# Nanobody side chains against a DUF7710 domain-containing protein

Target, a bacterial DUF7710 domain-containing protein: MLVPFREQVLAMHPPDSVWIFVGAKARFPSGVFANVADAEKWIAEHRLTGVLTEYRVGVGAFDQALREGTFEPRDEREKSPEFIGRFSSASQKHYHYEDGARD

Starting nanobody, numbered sequentially along the chain: QVQLVESGGGLVQAGGSLRLSCAASGLSFRTRGLGWFRQAPGKEREFVAAINFQDITNYADSVKGRFTISRDNSKNTQYLQMNSLKPEDTAVYYCAASRGPYGLFREEYAYWGQGTQVTVSS

In silico complex, binder last:
């Protein structure tokens, strides 16, 4: 008995969050992980220095900060496309790594 | 146990240059947003320059083109090169480090030095 393809796809559950690694002095991410444990294995294996940050799947960082009350826009500039597209905050869960070890 | 120590301040003639240094102990700079702030007598502390963990820099309009922030992660030190100094640059300069990697918001700076005096005579 075959499970319909549509029902198999609907039964899949993407993670609520992913963990994105950006190396010190790097312009772009170099790894995306479903959980911290897998990311830390990779960071330790290669003795990496950088920041691992949690991002919720399906919501931008600006919108998440608004929902959580960790940011409130003070004027129209802080609602502009440029500001939203560049938004980042230390209130996002993150970990620092030095030579493969959590700081 | 975290300590940030500024050096390089002093008295300089208008048009001159100074280089401020800030060395940290108990805290690694390598993955953090770093910044410089200043406070003139009778005024609020104001932003001067920032550099994030990706080496992206940001400057107050009043210092753009004259000041350069940089870091040397191997020495756990950040720098502020100040050129073409003006009397209005006279202030106590504070180095700072963010609790996070970017340092985009003043509220994210959790670690501060004691300050170093810069005096620019006309």
């Amino acid at each position: 008995m075959l499970v319909p393809f549509r029902e198999q796809v609907l039964a899949m559950h993407p993670p609520d969050s992913v963990w994105i690694f950006v190396g010190a002095k790097a312009r772009f991410p170099s790894g995306v992980f479903a959980n911290v444990a897998d990311a830390e294995k990779w960071i330790a294996e290669h003795r990496l220095t950088g920041v691992l940050t949690e991002y919720r799947v399906g919501v931008g960082a600006f919108d998440q900060a608004l929902r959580e009350g960790t940011f409130e826009p003070r004027d129209e500039r802080e609602k502009s496309p440029e500001f939203i597209g560049r938004f980042s905050s230390a209130s996002q869960k993150h970990y620092h790594y030095e030579d493969g070890a959590r700081d | 146990q975290v300590q940030l120590v500024e050096s390089g301040g002093g008295l300089v003639q208008a048009g001159g240059s100074l280089r401020l240094s800030c060395a940290a102990s108990g805290l690694s700079f390598r993955t953090r947003g770093l910044g410089w702030f200043r406070q003139a007598p009778g005024k609020e502390r104001e932003f001067v320059a920032a550099i994030n963990f990706q080496d992206i820099t940001n400057y107050a309009d009043s210092v753009k083109g004259r000041f350069t922030i940089s870091r040397d992660n191997s020495k756990n030190t950040q720098y502020l090169q100040m050129n073409s100094l003006k009397p209005e640059d006279t202030a106590v300069y504070y180095c700072a480090a963010s609790r996070g990697p970017y340092g985009l918001f003043r509220e994210e700076y959790a670690y501060w030095g004691q300050g170093t005096q810069v005096t620019v005579s006309s």

All structures and binding effects here are model predictions, and experiments might show something different.

1. The first variant combined R30->W in CDR1 with Y102->P in CDR3. R30 had rested against target T49 and E98 and formed salt bridges with E98 and D99, while Y102 lay against target S88. Predicted binding was essentially unchanged, and the starting nanobody remained the working design. W30 still touched T49 and E98, and P102 made a backbone hydrogen bond to S88. Either the lost salt bridges mattered little or other adjustments offset them.

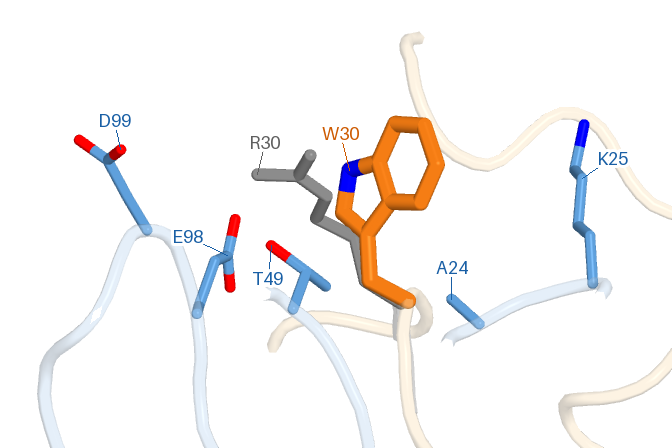
R30->W near target T49, E98 and D99, with the old side chain in gray, the new one in orange and target residues in blue. Here and below, any dashes link polar atoms that lie close in one sampled model; only those that persist from model to model count as bonds in the text.

2. P101->M replaced a CDR3 proline that nestled against target V51 and H94. The swap was expected to hurt, and the variant could not be placed on the target with confidence. Proline is compact and restrains the backbone, and a long, flexible methionine probably supplied neither the fit nor the stiffness.

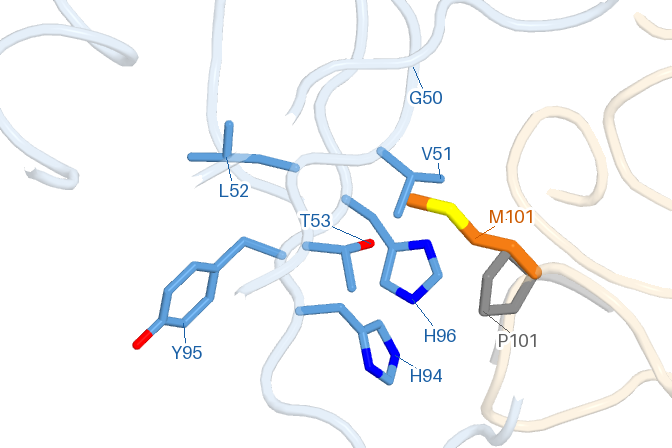
P101->M, laid onto the earlier design's pose, beside target V51, H94 and H96.

3. F53->W enlarged an aromatic residue in CDR2. F53 sat against target V22, G23 and V51, and its backbone hydrogen-bonded to that of target K25. The modelled interaction got weaker, with no reliable binding geometry. The indole may have been too bulky for a site that accommodated a phenyl ring.

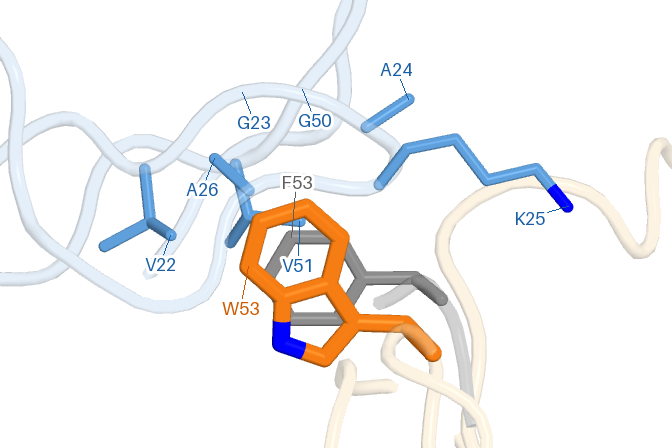
F53->W among target V22, G23, K25 and V51.

4. Y102->L exchanged the tyrosine resting on target S88 for a branched aliphatic residue. The result was a predicted loss, and the variant's placement was uncertain. Since proline had been tolerated here alongside R30->W, an aromatic ring did not seem essential, and the contacts did not explain why leucine fared worse.

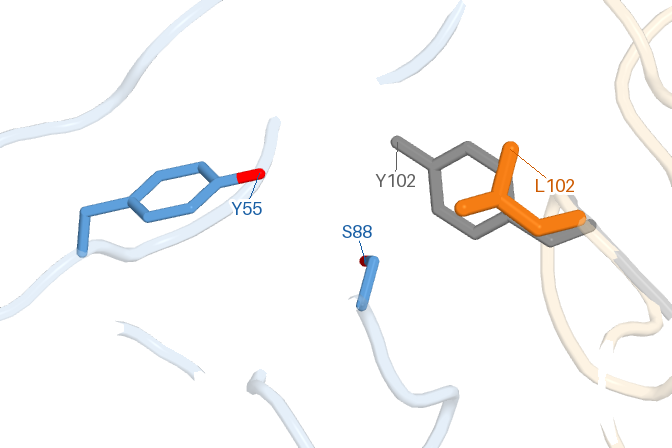
Y102->L near target Y55 and S88.

5. T31->Q in CDR1 was paired with F105->Q in CDR3. T31 touched target G50, V51 and H96 and made hydrogen bonds to H96, one involving backbone. F105 lay against target F71, F83 and F87. The pair was expected to hurt, and no dependable pose emerged. Lengthening a closely fitted threonine or putting an amide into an aromatic cluster could each have been responsible.

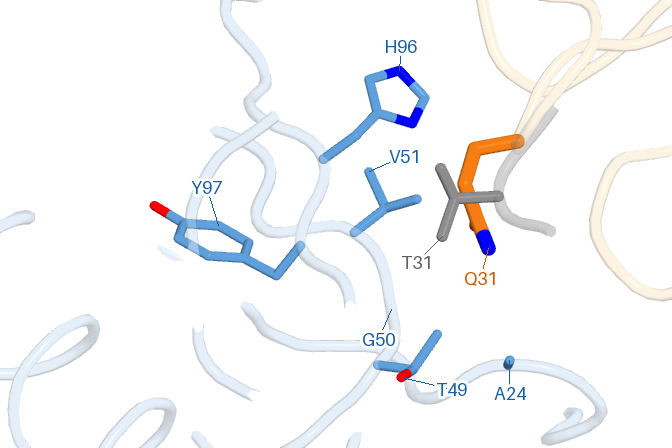
T31->Q beside target G50, V51 and H96.

6. I56->N in CDR2 came with G100->L in CDR3. I56 only grazed target R27, and G100 made slight contact with target A90, H94 and H96. Modelled binding weakened, and the complex was too uncertain to interpret. A branched, nonpolar leucine may have suited this partly polar site poorly, but its effect could not be separated from that of I56->N.

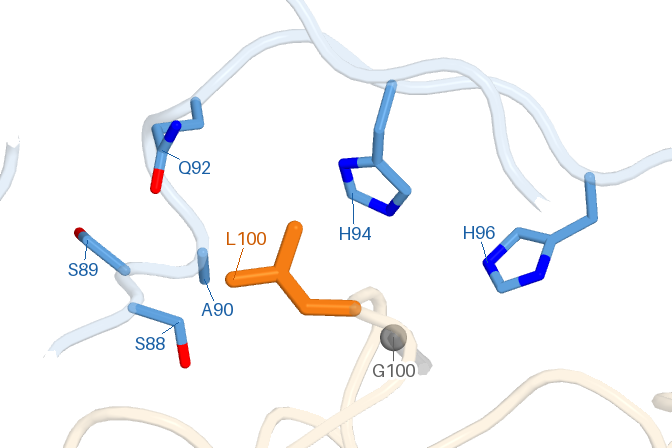
G100->L near target S88, A90, H94 and H96.

7. R30->H changed only the arginine that touched target T49 and paired with target E98 and D99. The prediction was neutral, so the working design stayed as it was. H30 leaned on E98 and hydrogen-bonded to it. This single swap suggested that the salt bridges at position 30 were replaceable, perhaps because exposed ion pairs gain little over contact with water.

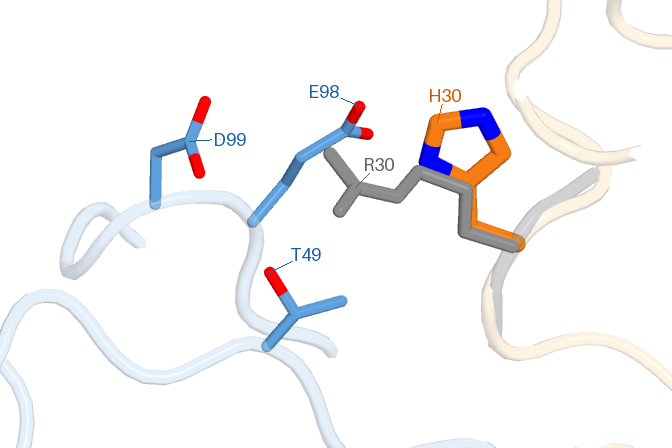
R30->H with target T49, E98 and D99.

8. F53->D put a small acid in place of the ring lying on target V22, G23 and V51. A loss was predicted, and the variant found no convincing pose. Aspartate would have covered little of this nonpolar patch, and removing water from its charge there would probably have been costly.

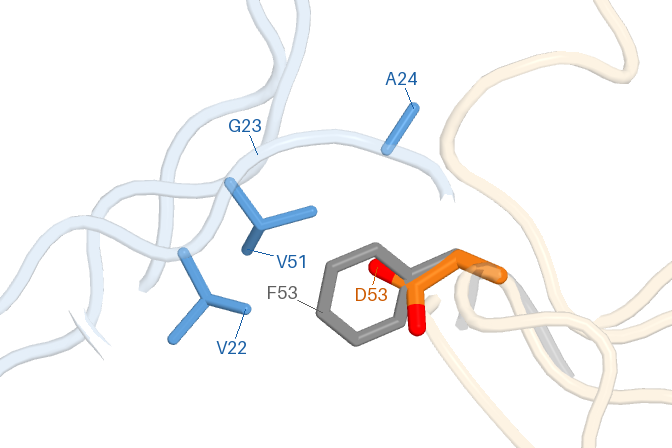
F53->D, laid onto the earlier design's pose, against target V22, G23, A24 and V51.

9. R30->L and R32->L removed positive charge from CDR1. R30 had its salt bridges to target E98 and D99, whereas R32 merely brushed target H96. The modelled interaction held steady, and neither swap was kept. L30 preserved contact with target T49 and E98, and L32 stayed at the fringe of H96. Neither charge appeared essential at this stage.

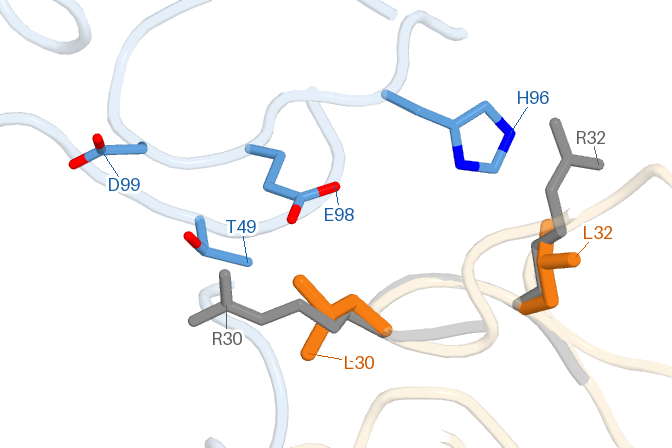
R30->L and R32->L near target T49, H96, E98 and D99.

10. F53->I kept a hydrophobic residue against target V22, G23 and V51 but changed its shape. This was expected to hurt, and the variant's position on the target was poorly defined. Taken with the tryptophan and aspartate results, it suggested that the site needed the size and flatness of phenylalanine as well as its nonpolar character.

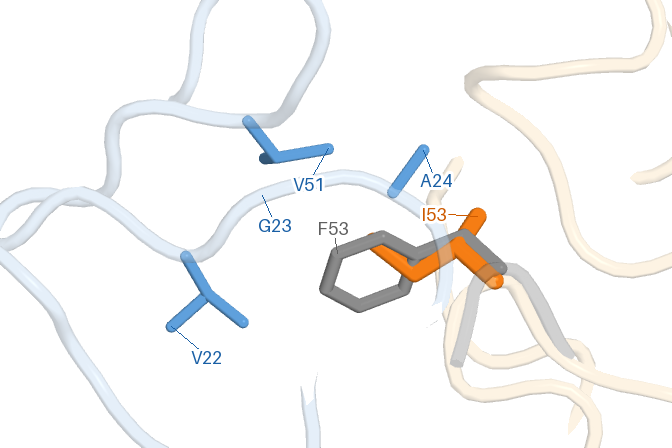
F53->I, laid onto the earlier design's pose, beside target V22, G23, A24 and V51.

11. S28->R lengthened a CDR1 residue that hydrogen-bonded to target E98. It brought a predicted gain, and the variant became the working design. R28 formed a salt bridge with E98 and reached target D103, although binder R30 lost its contact with E98's surface and its salt bridge to D99. A long, positive side chain at this position probably complemented the target's acidic C-terminal stretch better than serine had.

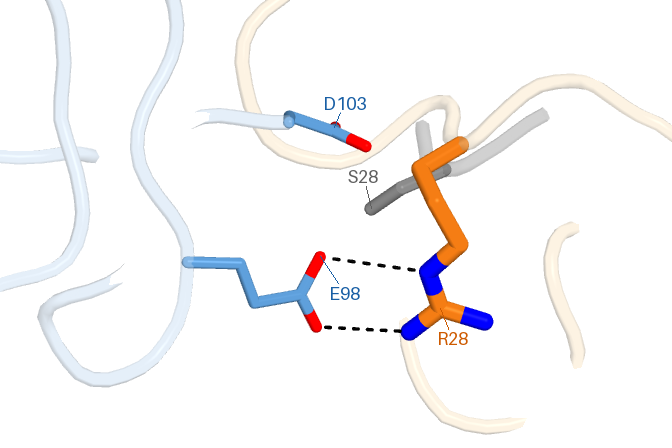
S28->R with target E98 and D103.

12. G100->N added a small amide where glycine had only skimmed target A90, H94 and H96. The modelled interaction got much stronger, and the swap joined R28 in the working design. N100 hydrogen-bonded to both the backbone and side chain of target S88 and fitted against S88, S89 and A90. Elsewhere, binder R32 gained a salt bridge with target D103 and P101 settled against target H96, while L104 drew away from target F87 and S88. Asparagine seemed to fill unused space while satisfying the polar groups lining it.

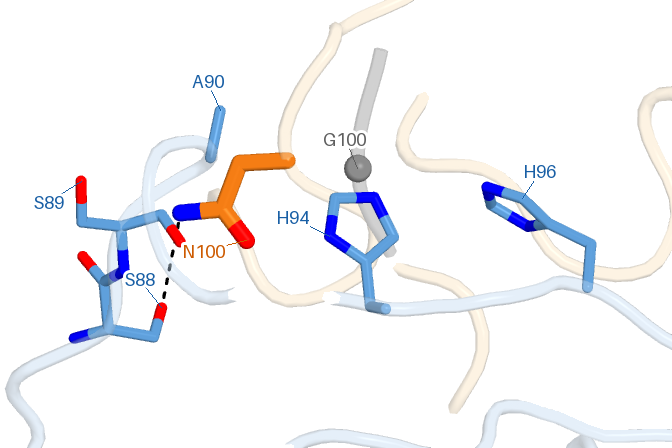
G100->N among target S88, S89, A90, H94 and H96.

13. Q54->N shortened a CDR2 side chain by one methylene. Q54 lay against target V22 and hydrogen-bonded to the backbone of target A26. The predicted loss was large, and no trustworthy pose remained. The amide was unchanged, so reach was the likely problem: asparagine may have been too short to engage both partners.

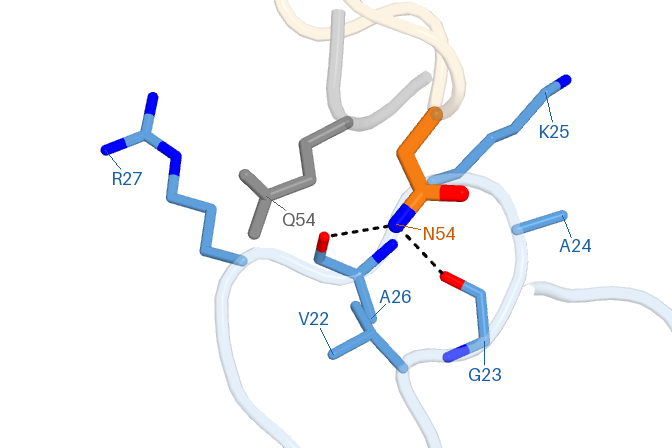
Q54->N near target V22, A26 and R27.

14. R32->H was combined with R106->N in CDR3. R32 now rested on target H96 and paired with target D103, while R106 touched target R74 and sat close to the like charges of R74 and R77. The combination was expected to hurt. H32 lost the salt bridge and scarcely reached H96, and N106 lay against target F83. The loss at position 32 may have outweighed any relief of repulsion, though neither swap was tested alone.

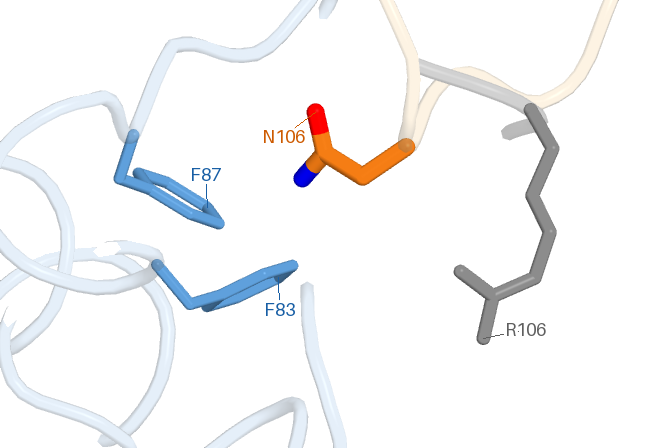
R106->N, with the old binder laid onto the new pose, near target F83 and F87.

15. N100->S substituted a smaller polar residue for the asparagine that hydrogen-bonded to target S88 and touched S89 and A90. The modelled interaction became much weaker. S100 retained contact only with S89, and neighboring binder P101 shifted from target V51 and H96 toward T53. Polarity alone was apparently insufficient, since the short hydroxyl side chain did not reproduce the amide's bonds to S88.

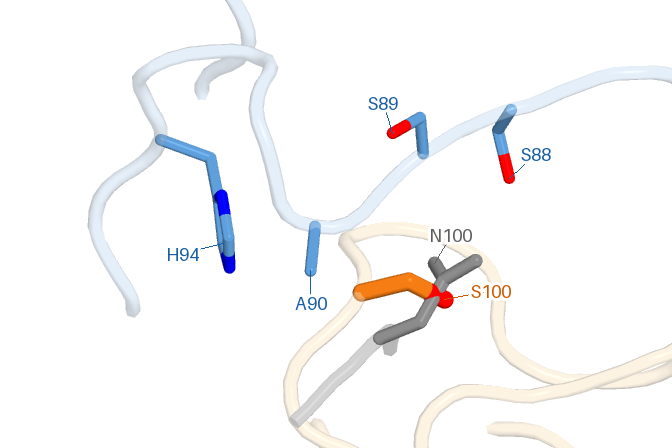
N100->S beside target S88, S89, A90 and H94.

16. R32->K came with L104->N in CDR3. R32 engaged target H96 and D103, and L104 made only glancing contact with target R86. The outcome was a predicted loss. K32 still lay against H96 but formed no salt bridge, N104 just reached target S88, and binder N100 fitted less closely against S88. Leucine had been tolerated at position 32 before the D103 bridge existed, so arginine may have become valuable only once it formed. L104->N could also have contributed.

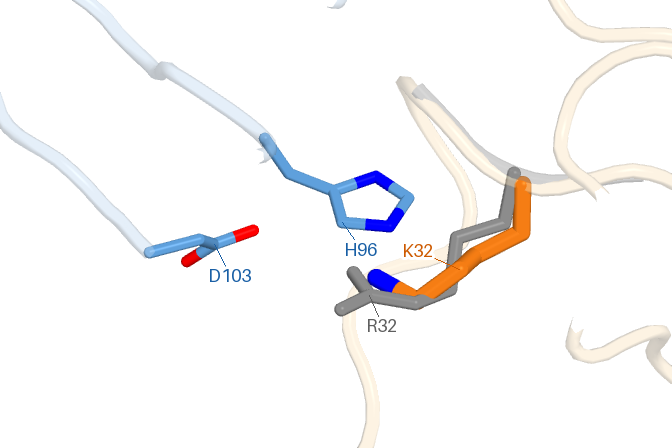
R32->K with target H96 and D103.

17. L104->F and E107->R both altered CDR3. L104 grazed target R86, while E107 formed a salt bridge with target R74 but sat near the like charge of target E78. The pair was expected to help, and both swaps entered the working design. F104 made no persistent target contact. R107 paired with E78 and lay along R74 despite their shared charge, and binder R106 was no longer close to R74's charge. This rearrangement was a plausible source of the gain, but an indirect effect of F104 could not be excluded.

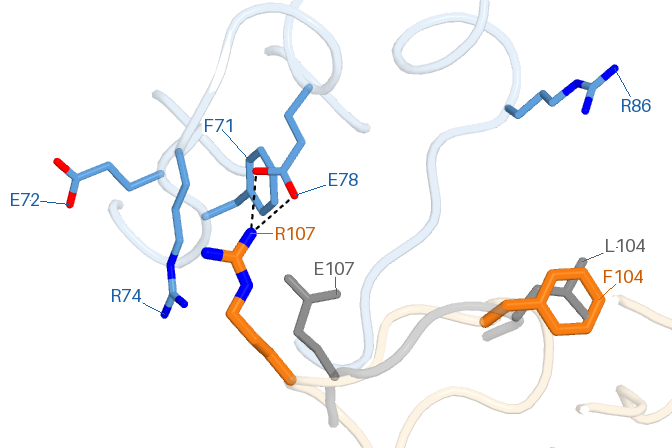
E107->R and L104->F near target F71, R74, E78 and R86.

18. P101->I and G103->A changed the middle of CDR3. P101 fitted against target V51, H94 and H96, and G103 lightly touched target S88. A large loss was predicted, with no well-defined complex. Proline and glycine both have unusual backbone preferences, so either swap could have distorted the loop. The earlier methionine result was consistent with a need for proline, but G103->A was never isolated.

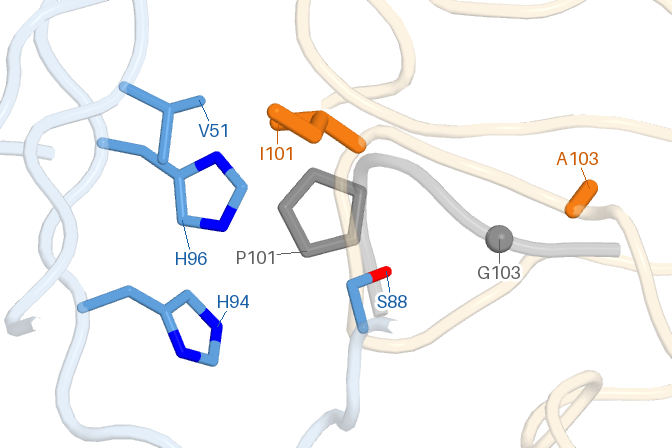
P101->I and G103->A near target V51, S88, H94 and H96.

19. F53->R replaced the ring that now covered target V22, G23, A24 and V51, with its backbone still bonded to that of target K25. The modelled interaction weakened sharply. R53 touched V22 and hydrogen-bonded to the backbone of G23, A24 and A26, but lost the V51 contact and the K25 bond. Binder D55 gained a salt bridge with K25, while Q54 left V22. The new polar contacts apparently could not make up for the ring's close fit.

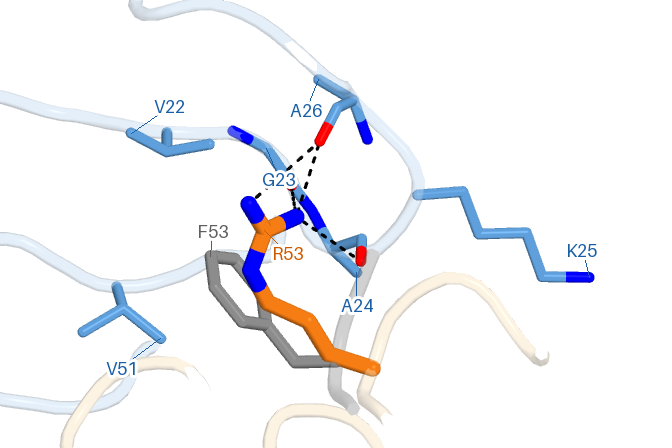
F53->R among target V22, G23, A24, K25, A26 and V51.

The best design was variant 17, carrying S28->R, G100->N, L104->F and E107->R. Its interface was modelled with confidence, and its predicted binding was much stronger than that of the starting nanobody.

Final sequence: QVQLVESGGGLVQAGGSLRLSCAASGLRFRTRGLGWFRQAPGKEREFVAAINFQDITNYADSVKGRFTISRDNSKNTQYLQMNSLKPEDTAVYYCAASRNPYGFFRREYAYWGQGTQVTVSS

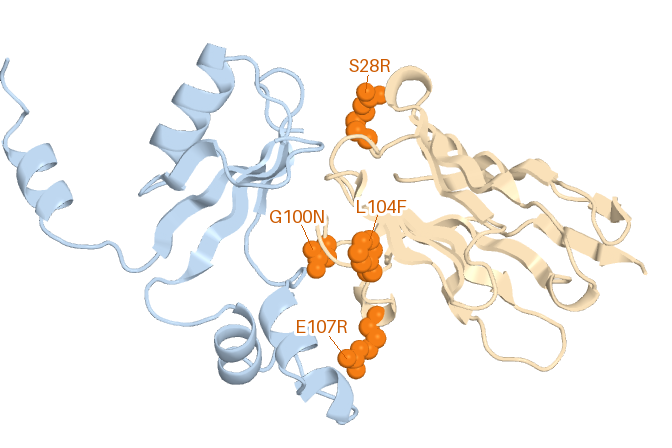
The final complex, with the target in pale blue, the binder in pale orange and side chains that differ from the start as orange spheres.

The predictions favored a binder with closely fitted side chains at the center of the interface. In CDR2, that meant phenylalanine at 53 over target V22, G23, A24 and V51, and glutamine at 54 reaching the backbone of target A26. In CDR3, it meant asparagine at 100 to hydrogen-bond with target S88, and a compact proline at 101 against target V51, H94 and H96. Binder Y102 was worth retaining over leucine. Binder T31 and E108 supplied hydrogen bonds to target H96 and A90, respectively, although neither was tested alone.

Around that center, the predictions favored arginine at 28 facing target E98 and D103. With less certainty, because the swaps came in pairs, they also favored arginine at 32 toward target D103 and at 107 toward target E78, the latter together with F104. Position 30 accepted varied side chains in the starting background. The changes to avoid were a different size, shape or charge at 53, a shorter side chain at 54 or 100, and replacement of P101, even when the substitute looked chemically conservative.